# Substitutions in an antibody Fv against a CPCC domain protein

The target is a cysteine-rich CPCC domain-containing protein from Gammaproteobacteria.

Target sequence: MRDLPCPCCGFVTLECEYGSYDICPLCGWEDDAVQLANPTSEGGANSISLADAQMSLLNEYPITVRLAGGFRRGLGWRPLDANDLEAANVLKTVKHWHTIAVRFESEAYWLVNGTNDVKV

Starting Fv, with each chain numbered sequentially: VH: EVQLVQSGAEVKKPGSSVKVSCKASGYTSNSYEISWVRQAPGQGLEWMGEIDLIFGTPYYAQKFQGRVTITADESTSTAYMELSSLRSEDTAVYYCARTEYDFAGGAAYWGQGTLVTVSS VL: NFMLTQPHSVSESPGKTVTISCTRSSGNIGSQRVQWYQQRPGSAPTTVIYRDDERLSGVPDRFSGSIDSSSNSASLTISGLKTEDEADYYCQSRVSRSRSRVFGGGTKLTVL

Predicted starting complex, target first:
């Protein structure tokens, strides 16, 4: 069982499951399963959304940075894209509170193919 | 305004079970978790377990694993904690505590407490 | 798992400032948020601080929370002490992998 990339910064800082409320030691993102399902929603464990936090974070750690604070950036991790934001904004008009969550690596849309770093 | 009202005090014999209820009165749309915490006479607070209201998943302190069952009935806004195989050292005040999503795992509201006395 | 250690008791005069410490025995205090609860005699606990340093609505601003990574501890500071502040105070954090909540042993504050 391996540690997982932080959804915000992409560095491998979190334990083997999402939704733990762990605070990423690199970027300070608190692992809130509801905000992971709602990346444009504010007012969870983190006062700002995952999208806004990531935007600020990528200014400090551009995607070309692969090592920081003794952590490596996950090979399978990707930043949010326009489809992620659009889907979240549509969902926000009908479900913006805590009715859904992401807790498993297989549900993690911020990972390539949603599961692992190895391509076949 | 949200209030948590617990069931009344109980006197139980060793080896029996007790089931304490915790009913939320008022609007609870931000409810995230219901925790159960006990306090033996003259002692501190002890976490027993909680239920994640998003998935309905209970989590138990290792000390109580196998003896405690925590459930929730959303239709009645009521959570339950059942403790079996009671011993005299289980004499305590039992609190429920509701965590609202905005408080990031911190208890926002506490019930009034339920005294459970286990006497031989 | 870890323990949170608090002083058993503290006392101070009205109008003065008291700080109650909460030291984590293993792992990093900053890996999970710390809450503080007040419990007056015969009453249920109430939340005073959540997320390390945020006050619950209605809590006076003379209550403040802080984290000190170097001593691996959290602190609750109460300035301008009033007699109504006399209570037991508990810190609380969470174990990441198990979601278990850990309470400190509690600190009895006496206002003399």
């Amino acid at each position: 069982m391996r540690d997982l990339p932080c959804p915000c910064c992409g560095f491998v800082t979190l334990e083997c499951e999402y939704g733990s409320y762990d605070i990423c030691p690199l970027c300070g993102w608190e692992d809130d399963a509801v905000q992971l399902a709602n990346p444009t929603s504010e007012g969870g464990a983190n006062s700002i959304s995952l999208a806004d936090a990531q935007m600020s974070l990528l200014n400090e750690y551009p995607i070309t940075v692969r090592l920081a604070g003794g952590f490596r950036r996950g090979l399978g991790w990707r930043p949010l894209d326009a489809n992620d934001l659009e889907a979240a904004n549509v969902l926000k008009t009908v479900k913006h509170w805590h009715t859904i969550a992401v807790r498993f690596e297989s549900e993690a849309y911020w990972l390539v193919n949603g599961t692992n770093d190895v391509k076949v | 305004e949200v209030q948590l009202v617990q069931s009344g005090a109980e006197v139980k014999k060793p080896g029996s079970s007790v089931k304490v209820s915790c009913k939320a009165s008022g609007y609870t749309s931000n409810s995230y978790e219901i925790s159960w915490v006990r306090q033996a006479p003259g002692q501190g607070l002890e976490w027993m377990g909680e239920i994640d209201l998003i998935f309905g998943t209970p989590y138990y302190a290792q000390k109580f694993q196998g003896r405690v069952t925590i459930t929730a009935d959303e239709s009645t806004s009521t959570a339950y904690m059942e403790l079996s195989s009671l011993r005299s050292e289980d004499t305590a005040v039992y609190y429920c505590a509701r965590t609202e999503y905005d408080f990031a795992g911190g208890a926002a509201y506490w019930g009034q407490g339920t005294l459970v006395t286990v006497s031989s | 798992n870890f323990m949170l250690t608090q002083p058993h008791s503290v006392s101070e005069s009205p109008g003065k400032t008291v700080t109650i410490s909460c030291t984590r025995s293993s792992g990093n205090i900053g890996s999970q948020r710390v809450q503080w609860y007040q419990q007056r005699p015969g009453s249920a606990p109430t939340t005073v601080i959540y997320r390390d340093d945020e006050r619950l609505s209605g809590v006076p601003d003379r209550f403040s929370g802080s984290i000190d990574s170097s001593s691996n501890s959290a602190s609750l500071t109460i300035s301008g002490l009033k007699t109504e502040d006399e209570a037991d105070y508990y810190c609380q954090s969470r174990v990441s992998r198990s979601r278990s909540r850990v309470f400190g042993g509690g600190t009895k504050l006496t206002v003399l």

Every structure and effect described here comes from computational prediction rather than measurement.

## The CDR3 loops and light-chain CDR2

The first candidate substitutes V to D at light-chain position 95 and is predicted to bind more tightly than the starting Fv. Neither residue makes a steady target contact from this CDR3 site. Elsewhere, light-chain R97 gains a salt bridge to target D3 and heavy-chain Y101 meets target W97, while light-chain Q32 loses its hydrogen bond to the backbone of target Y21. The benefit may be indirect, through the positioning of the loop. This candidate becomes the parent sequence, on which further substitutions are made.

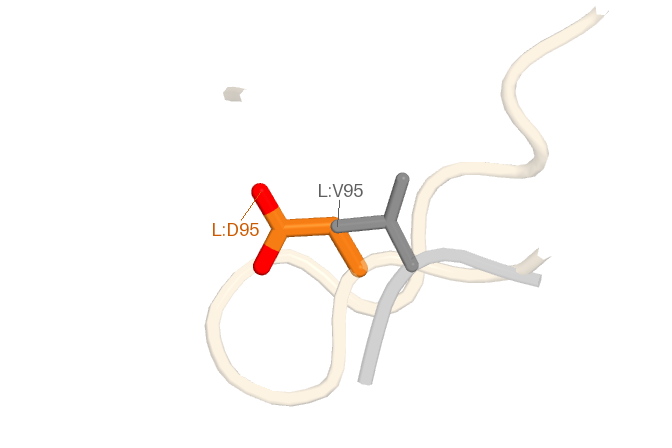
V to D at light-chain position 95, with the old side chain gray and the new one orange; target residues, blue in close-ups, are too distant to appear here. Here and below, any dashes link polar atoms that lie close in one sampled model; the text goes by what most predictions agree on, which may be fewer bonds.

Substituting Y to V at heavy-chain position 101 is predicted to destabilize the complex. The CDR3 tyrosine hydrogen-bonds to target D32 and lies against target D32, V34, G44 and W97, whereas valine only grazes G44. Valine has no hydroxyl and is probably too short to span this surface. Although heavy-chain I54 picks up a contact with target V34, the tyrosine stays.

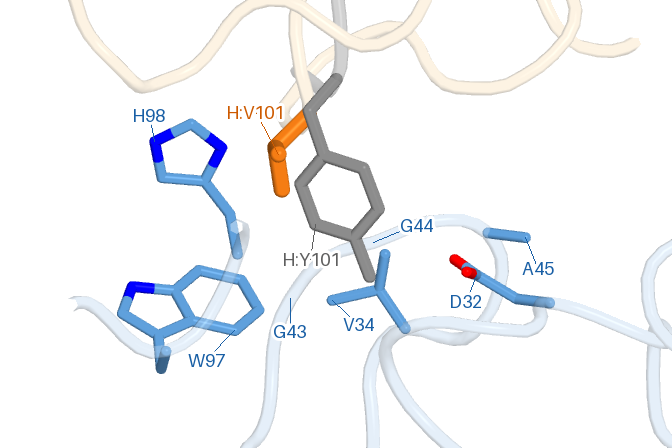
Y to V at heavy-chain position 101, with target D32, V34, G44 and W97 among the residues shown.

In light-chain CDR2, E to K at position 54 is expected to enhance affinity. Neither side chain engages the target steadily, and the only new contact is between light-chain S96 and target D22. The contacts do not readily explain the gain, though a positive charge may suit this acidic target better than a negative one, even at a distance. Light-chain K54 joins D95 in the parent sequence.

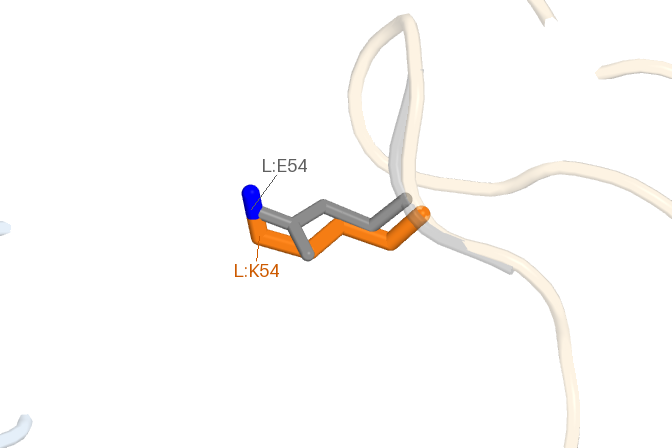
E to K at light-chain position 54, with no target residue near enough to show.

## Around target R103, E30 and S20

With F to W at heavy-chain position 55, predicted binding is essentially unchanged. The CDR2 phenylalanine rests against target A101 and R103, and tryptophan keeps only the R103 contact. Either aromatic ring appears able to lie against the arginine, with no evident advantage to the larger one. The parent sequence keeps phenylalanine.

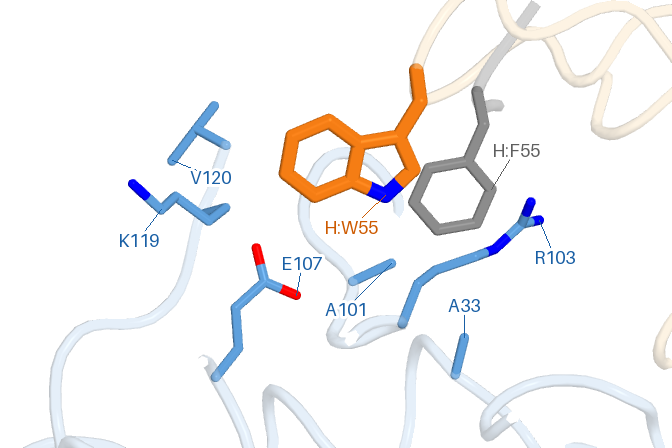
F to W at heavy-chain position 55, near target residues including A33, A101 and R103.

The candidate with R to T at light-chain position 51 is predicted to bind more weakly. From CDR2, the arginine forms a salt bridge with target E30 and both touches target A45 and hydrogen-bonds to its backbone. Short, uncharged threonine retains none of this, which suggests that the site needs reach and positive charge. Light-chain Q32 regains its bond to the backbone of target Y21, but the substitution is not adopted.

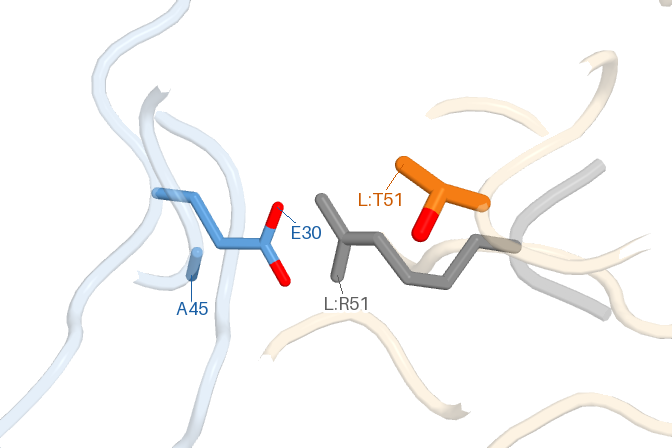
R to T at light-chain position 51, with target E30 and A45.

Changing Q to L at light-chain position 32, in CDR1, is expected to reduce affinity. Glutamine hydrogen-bonds to the backbone of target S20, while leucine instead sits against target Y21 and D22. Heavy-chain A104 also gains contact with Y21, but light-chain S96 loses its packing against D22 and light-chain R99 loses its bond to the backbone of target G19. Nonpolar contact seems a poor exchange for hydrogen bonds along this polar stretch, and glutamine is retained.

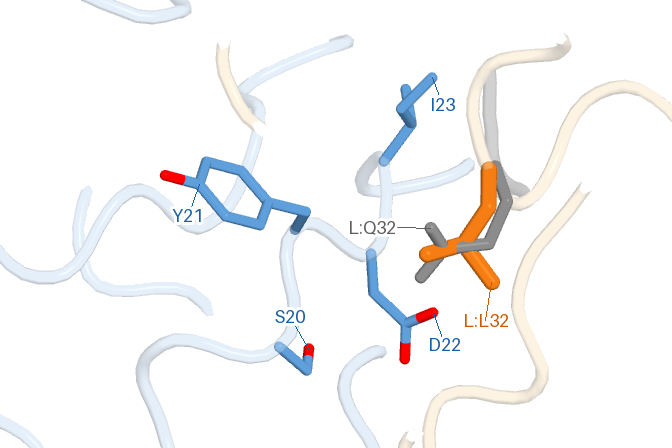
Q to L at light-chain position 32, beside target S20, Y21, D22 and I23.

## Heavy-chain CDR3

The substitution A to R at heavy-chain position 104 is expected neither to help nor to hurt appreciably. Alanine touches target A45, whereas arginine finds no lasting partner. The alanine contact may therefore be minor, and adding positive charge is apparently not always enough to improve a candidate against this target. The parent sequence is left as it is.

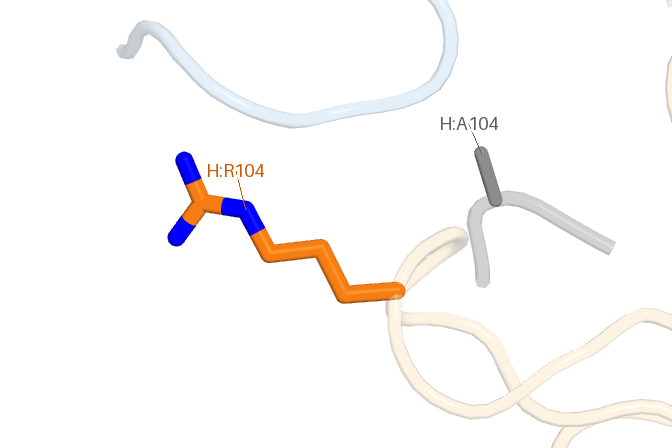
A to R at heavy-chain position 104, with the old binder overlaid on the new pose and no target residue close enough to draw.

Predicted binding is reduced by Y to M at heavy-chain position 101. In the current parent sequence, tyrosine hydrogen-bonds to target D32 and contacts target D32, V34 and W97. Methionine touches target H98 instead. Since both a short and a long nonpolar side chain fall behind, the aromatic ring, its hydroxyl or both probably matter. Tyrosine again stays.

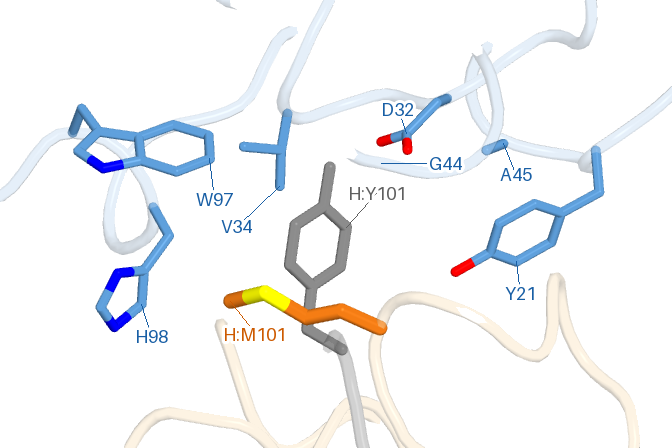
Y to M at heavy-chain position 101, with surrounding target residues including D32, V34, W97 and H98.

## Heavy-chain CDR1 and CDR2

Substituting D to V at heavy-chain position 52 is predicted to stabilize the complex greatly. This CDR2 aspartate forms a salt bridge with target R103 in the starting Fv, but has no steady target contact in the current parent sequence. Valine has none either, yet nearby heavy-chain I54 gains contacts with target T99 and I100. One plausible reading is that valine avoids the cost of shielding an unpaired charge from water and lets the loop settle against the target. Heavy-chain V52 is carried forward with the two light-chain substitutions.

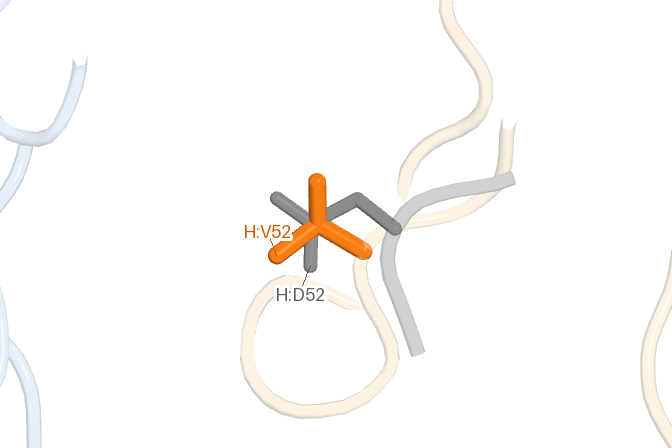
D to V at heavy-chain position 52, with no target residue within drawing range.

In the same loop, I to F at heavy-chain position 54 is expected to hurt binding. Isoleucine fits against target T99, I100 and A101. Phenylalanine keeps T99 and A101 and reaches target V34 and H98, but gives up I100. Heavy-chain F55 also parts from target A33, light-chain S96 parts from target E15, and the salt bridge from light-chain R97 to target D3 is lost. The bulkier ring may disturb the fit across the interface, and it is not kept.

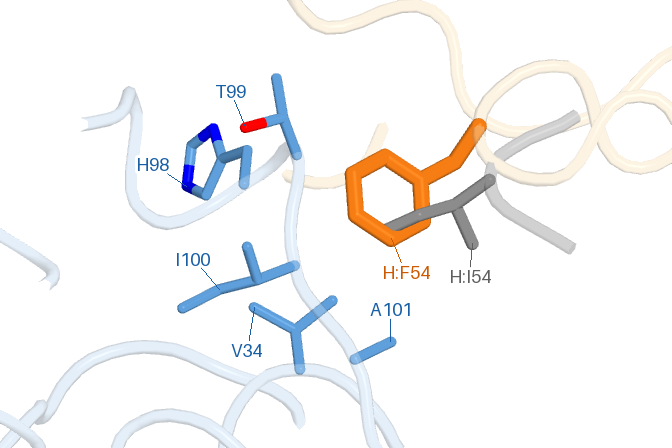
I to F at heavy-chain position 54, with target V34, H98, T99, I100 and A101.

The candidate carrying Y to R at heavy-chain position 32 is predicted to bind much more weakly. The CDR1 tyrosine lies against target Y21, and arginine preserves that contact and even adds a hydrogen bond. However, the Fv moves on the target: heavy-chain N30 loses its bond to target H98, and heavy-chain Y101 loses both its bond and its packing with target D32. The tyrosine pair may help set the orientation on which these contacts depend. The parent sequence keeps heavy-chain Y32.

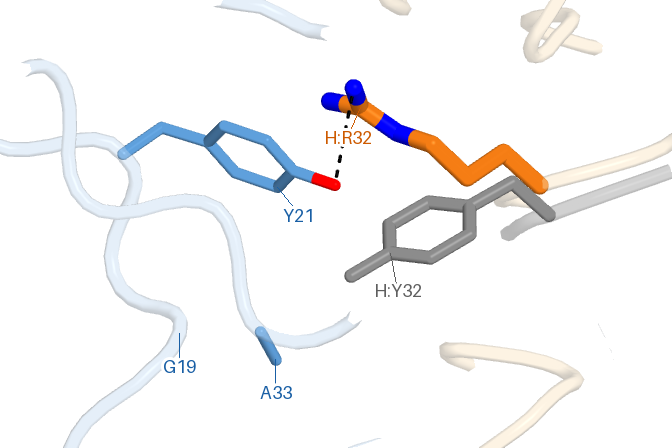
Y to R at heavy-chain position 32, with target G19, Y21 and A33.

A change of Y to F at heavy-chain position 59 is expected to reduce affinity sharply. This CDR2 tyrosine hydrogen-bonds to target E17 and R103. Phenylalanine, which lacks only the hydroxyl, makes neither bond and merely brushes R103. Heavy-chain N30 and Y101 also lose their bonds to target H98 and D32, respectively, and heavy-chain Y32 leaves target Y21. New contacts from heavy-chain Y101 to target Y21 and from heavy-chain D102 to target H98 do not compensate. The hydroxyl appears to anchor the wider interface, and tyrosine is retained.

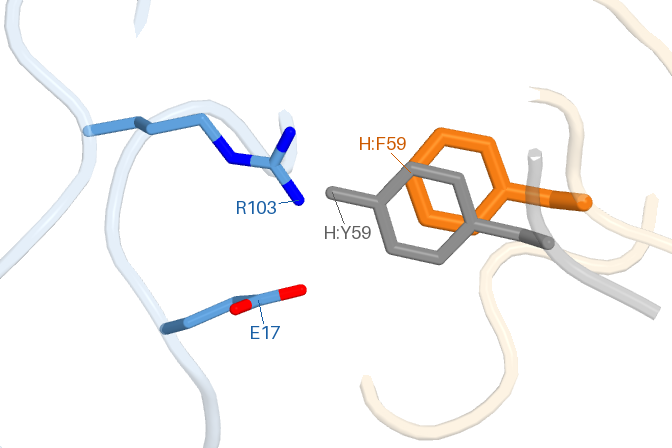
Y to F at heavy-chain position 59, with target E17 and R103.

Predicted binding is about the same after N to S at heavy-chain position 30. The CDR1 asparagine hydrogen-bonds to target H98, which the shorter serine scarcely reaches. That bond seems to contribute little by itself, so its loss is unlikely to be the main cause of the two preceding results. The parent sequence retains asparagine.

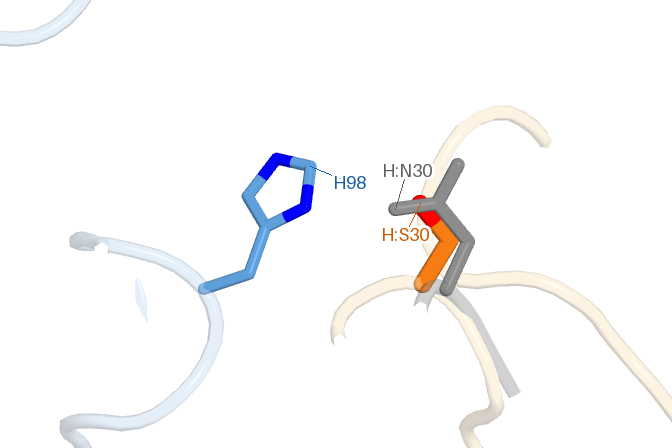
N to S at heavy-chain position 30, beside target H98.

Substituting I to T at heavy-chain position 54 is predicted to destabilize the complex. Isoleucine's packing against target T99, I100 and A101 gives way to glancing contacts with target V34, H98, T99 and A101. Light-chain R99 gains a salt bridge to target E17, while light-chain S96 loses contact with target E15. Taken with the phenylalanine result, this suggests a preference for a medium-sized hydrophobic side chain, and isoleucine stays.

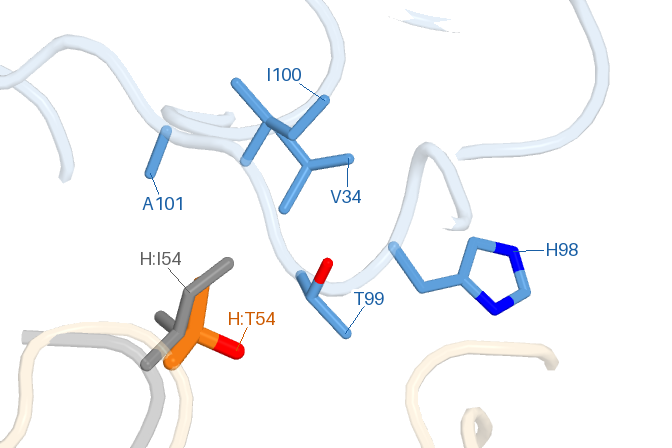
I to T at heavy-chain position 54, with target V34, H98, T99, I100 and A101.

## The whole interface

The best candidate combines V to D at light-chain position 95, E to K at light-chain position 54 and D to V at heavy-chain position 52. It is predicted to bind much more tightly than the starting Fv, and its interface is modelled with confidence. None of the three substituted residues makes a steady contact with the target.

Final Fv: VH: EVQLVQSGAEVKKPGSSVKVSCKASGYTSNSYEISWVRQAPGQGLEWMGEIVLIFGTPYYAQKFQGRVTITADESTSTAYMELSSLRSEDTAVYYCARTEYDFAGGAAYWGQGTLVTVSS VL: NFMLTQPHSVSESPGKTVTISCTRSSGNIGSQRVQWYQQRPGSAPTTVIYRDDKRLSGVPDRFSGSIDSSSNSASLTISGLKTEDEADYYCQSRDSRSRSRVFGGGTKLTVL

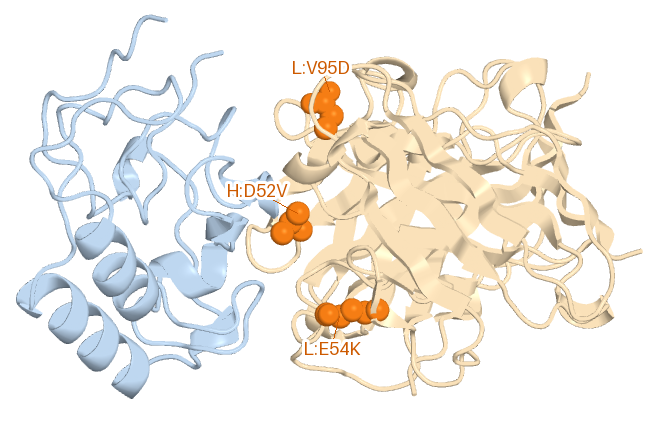
The final complex, with the target pale blue, the binder pale orange and side chains that differ from the start shown as orange spheres.

The predictions favor tyrosine at three heavy-chain positions: 59 to hydrogen-bond with target E17 and R103, 32 to lie against target Y21, and 101 to bond with target D32 while covering target V34 and G44. Heavy-chain position 54 is best served by isoleucine against target T99 to A101, while position 55 accepts either phenylalanine or tryptophan beside target R103. The favored light-chain contacts are largely polar, with R51 pairing with target E30 and Q32 bonding to the backbone of target S20. Light-chain S31, R33, S96, R97 and R99 also contact the target in the model, but their preferences are untested.

The predicted gains lie outside these direct contacts, with valine at heavy-chain position 52, aspartate at light-chain position 95 and lysine at light-chain position 54. Heavy-chain positions 30 and 104 tolerate the substitutions tried, without benefit. The predictions argue against replacing the three tyrosines, even with phenylalanine at heavy-chain position 59, against a bulkier or a smaller polar residue at heavy-chain position 54, and against giving up the polar contacts of light-chain Q32 and R51.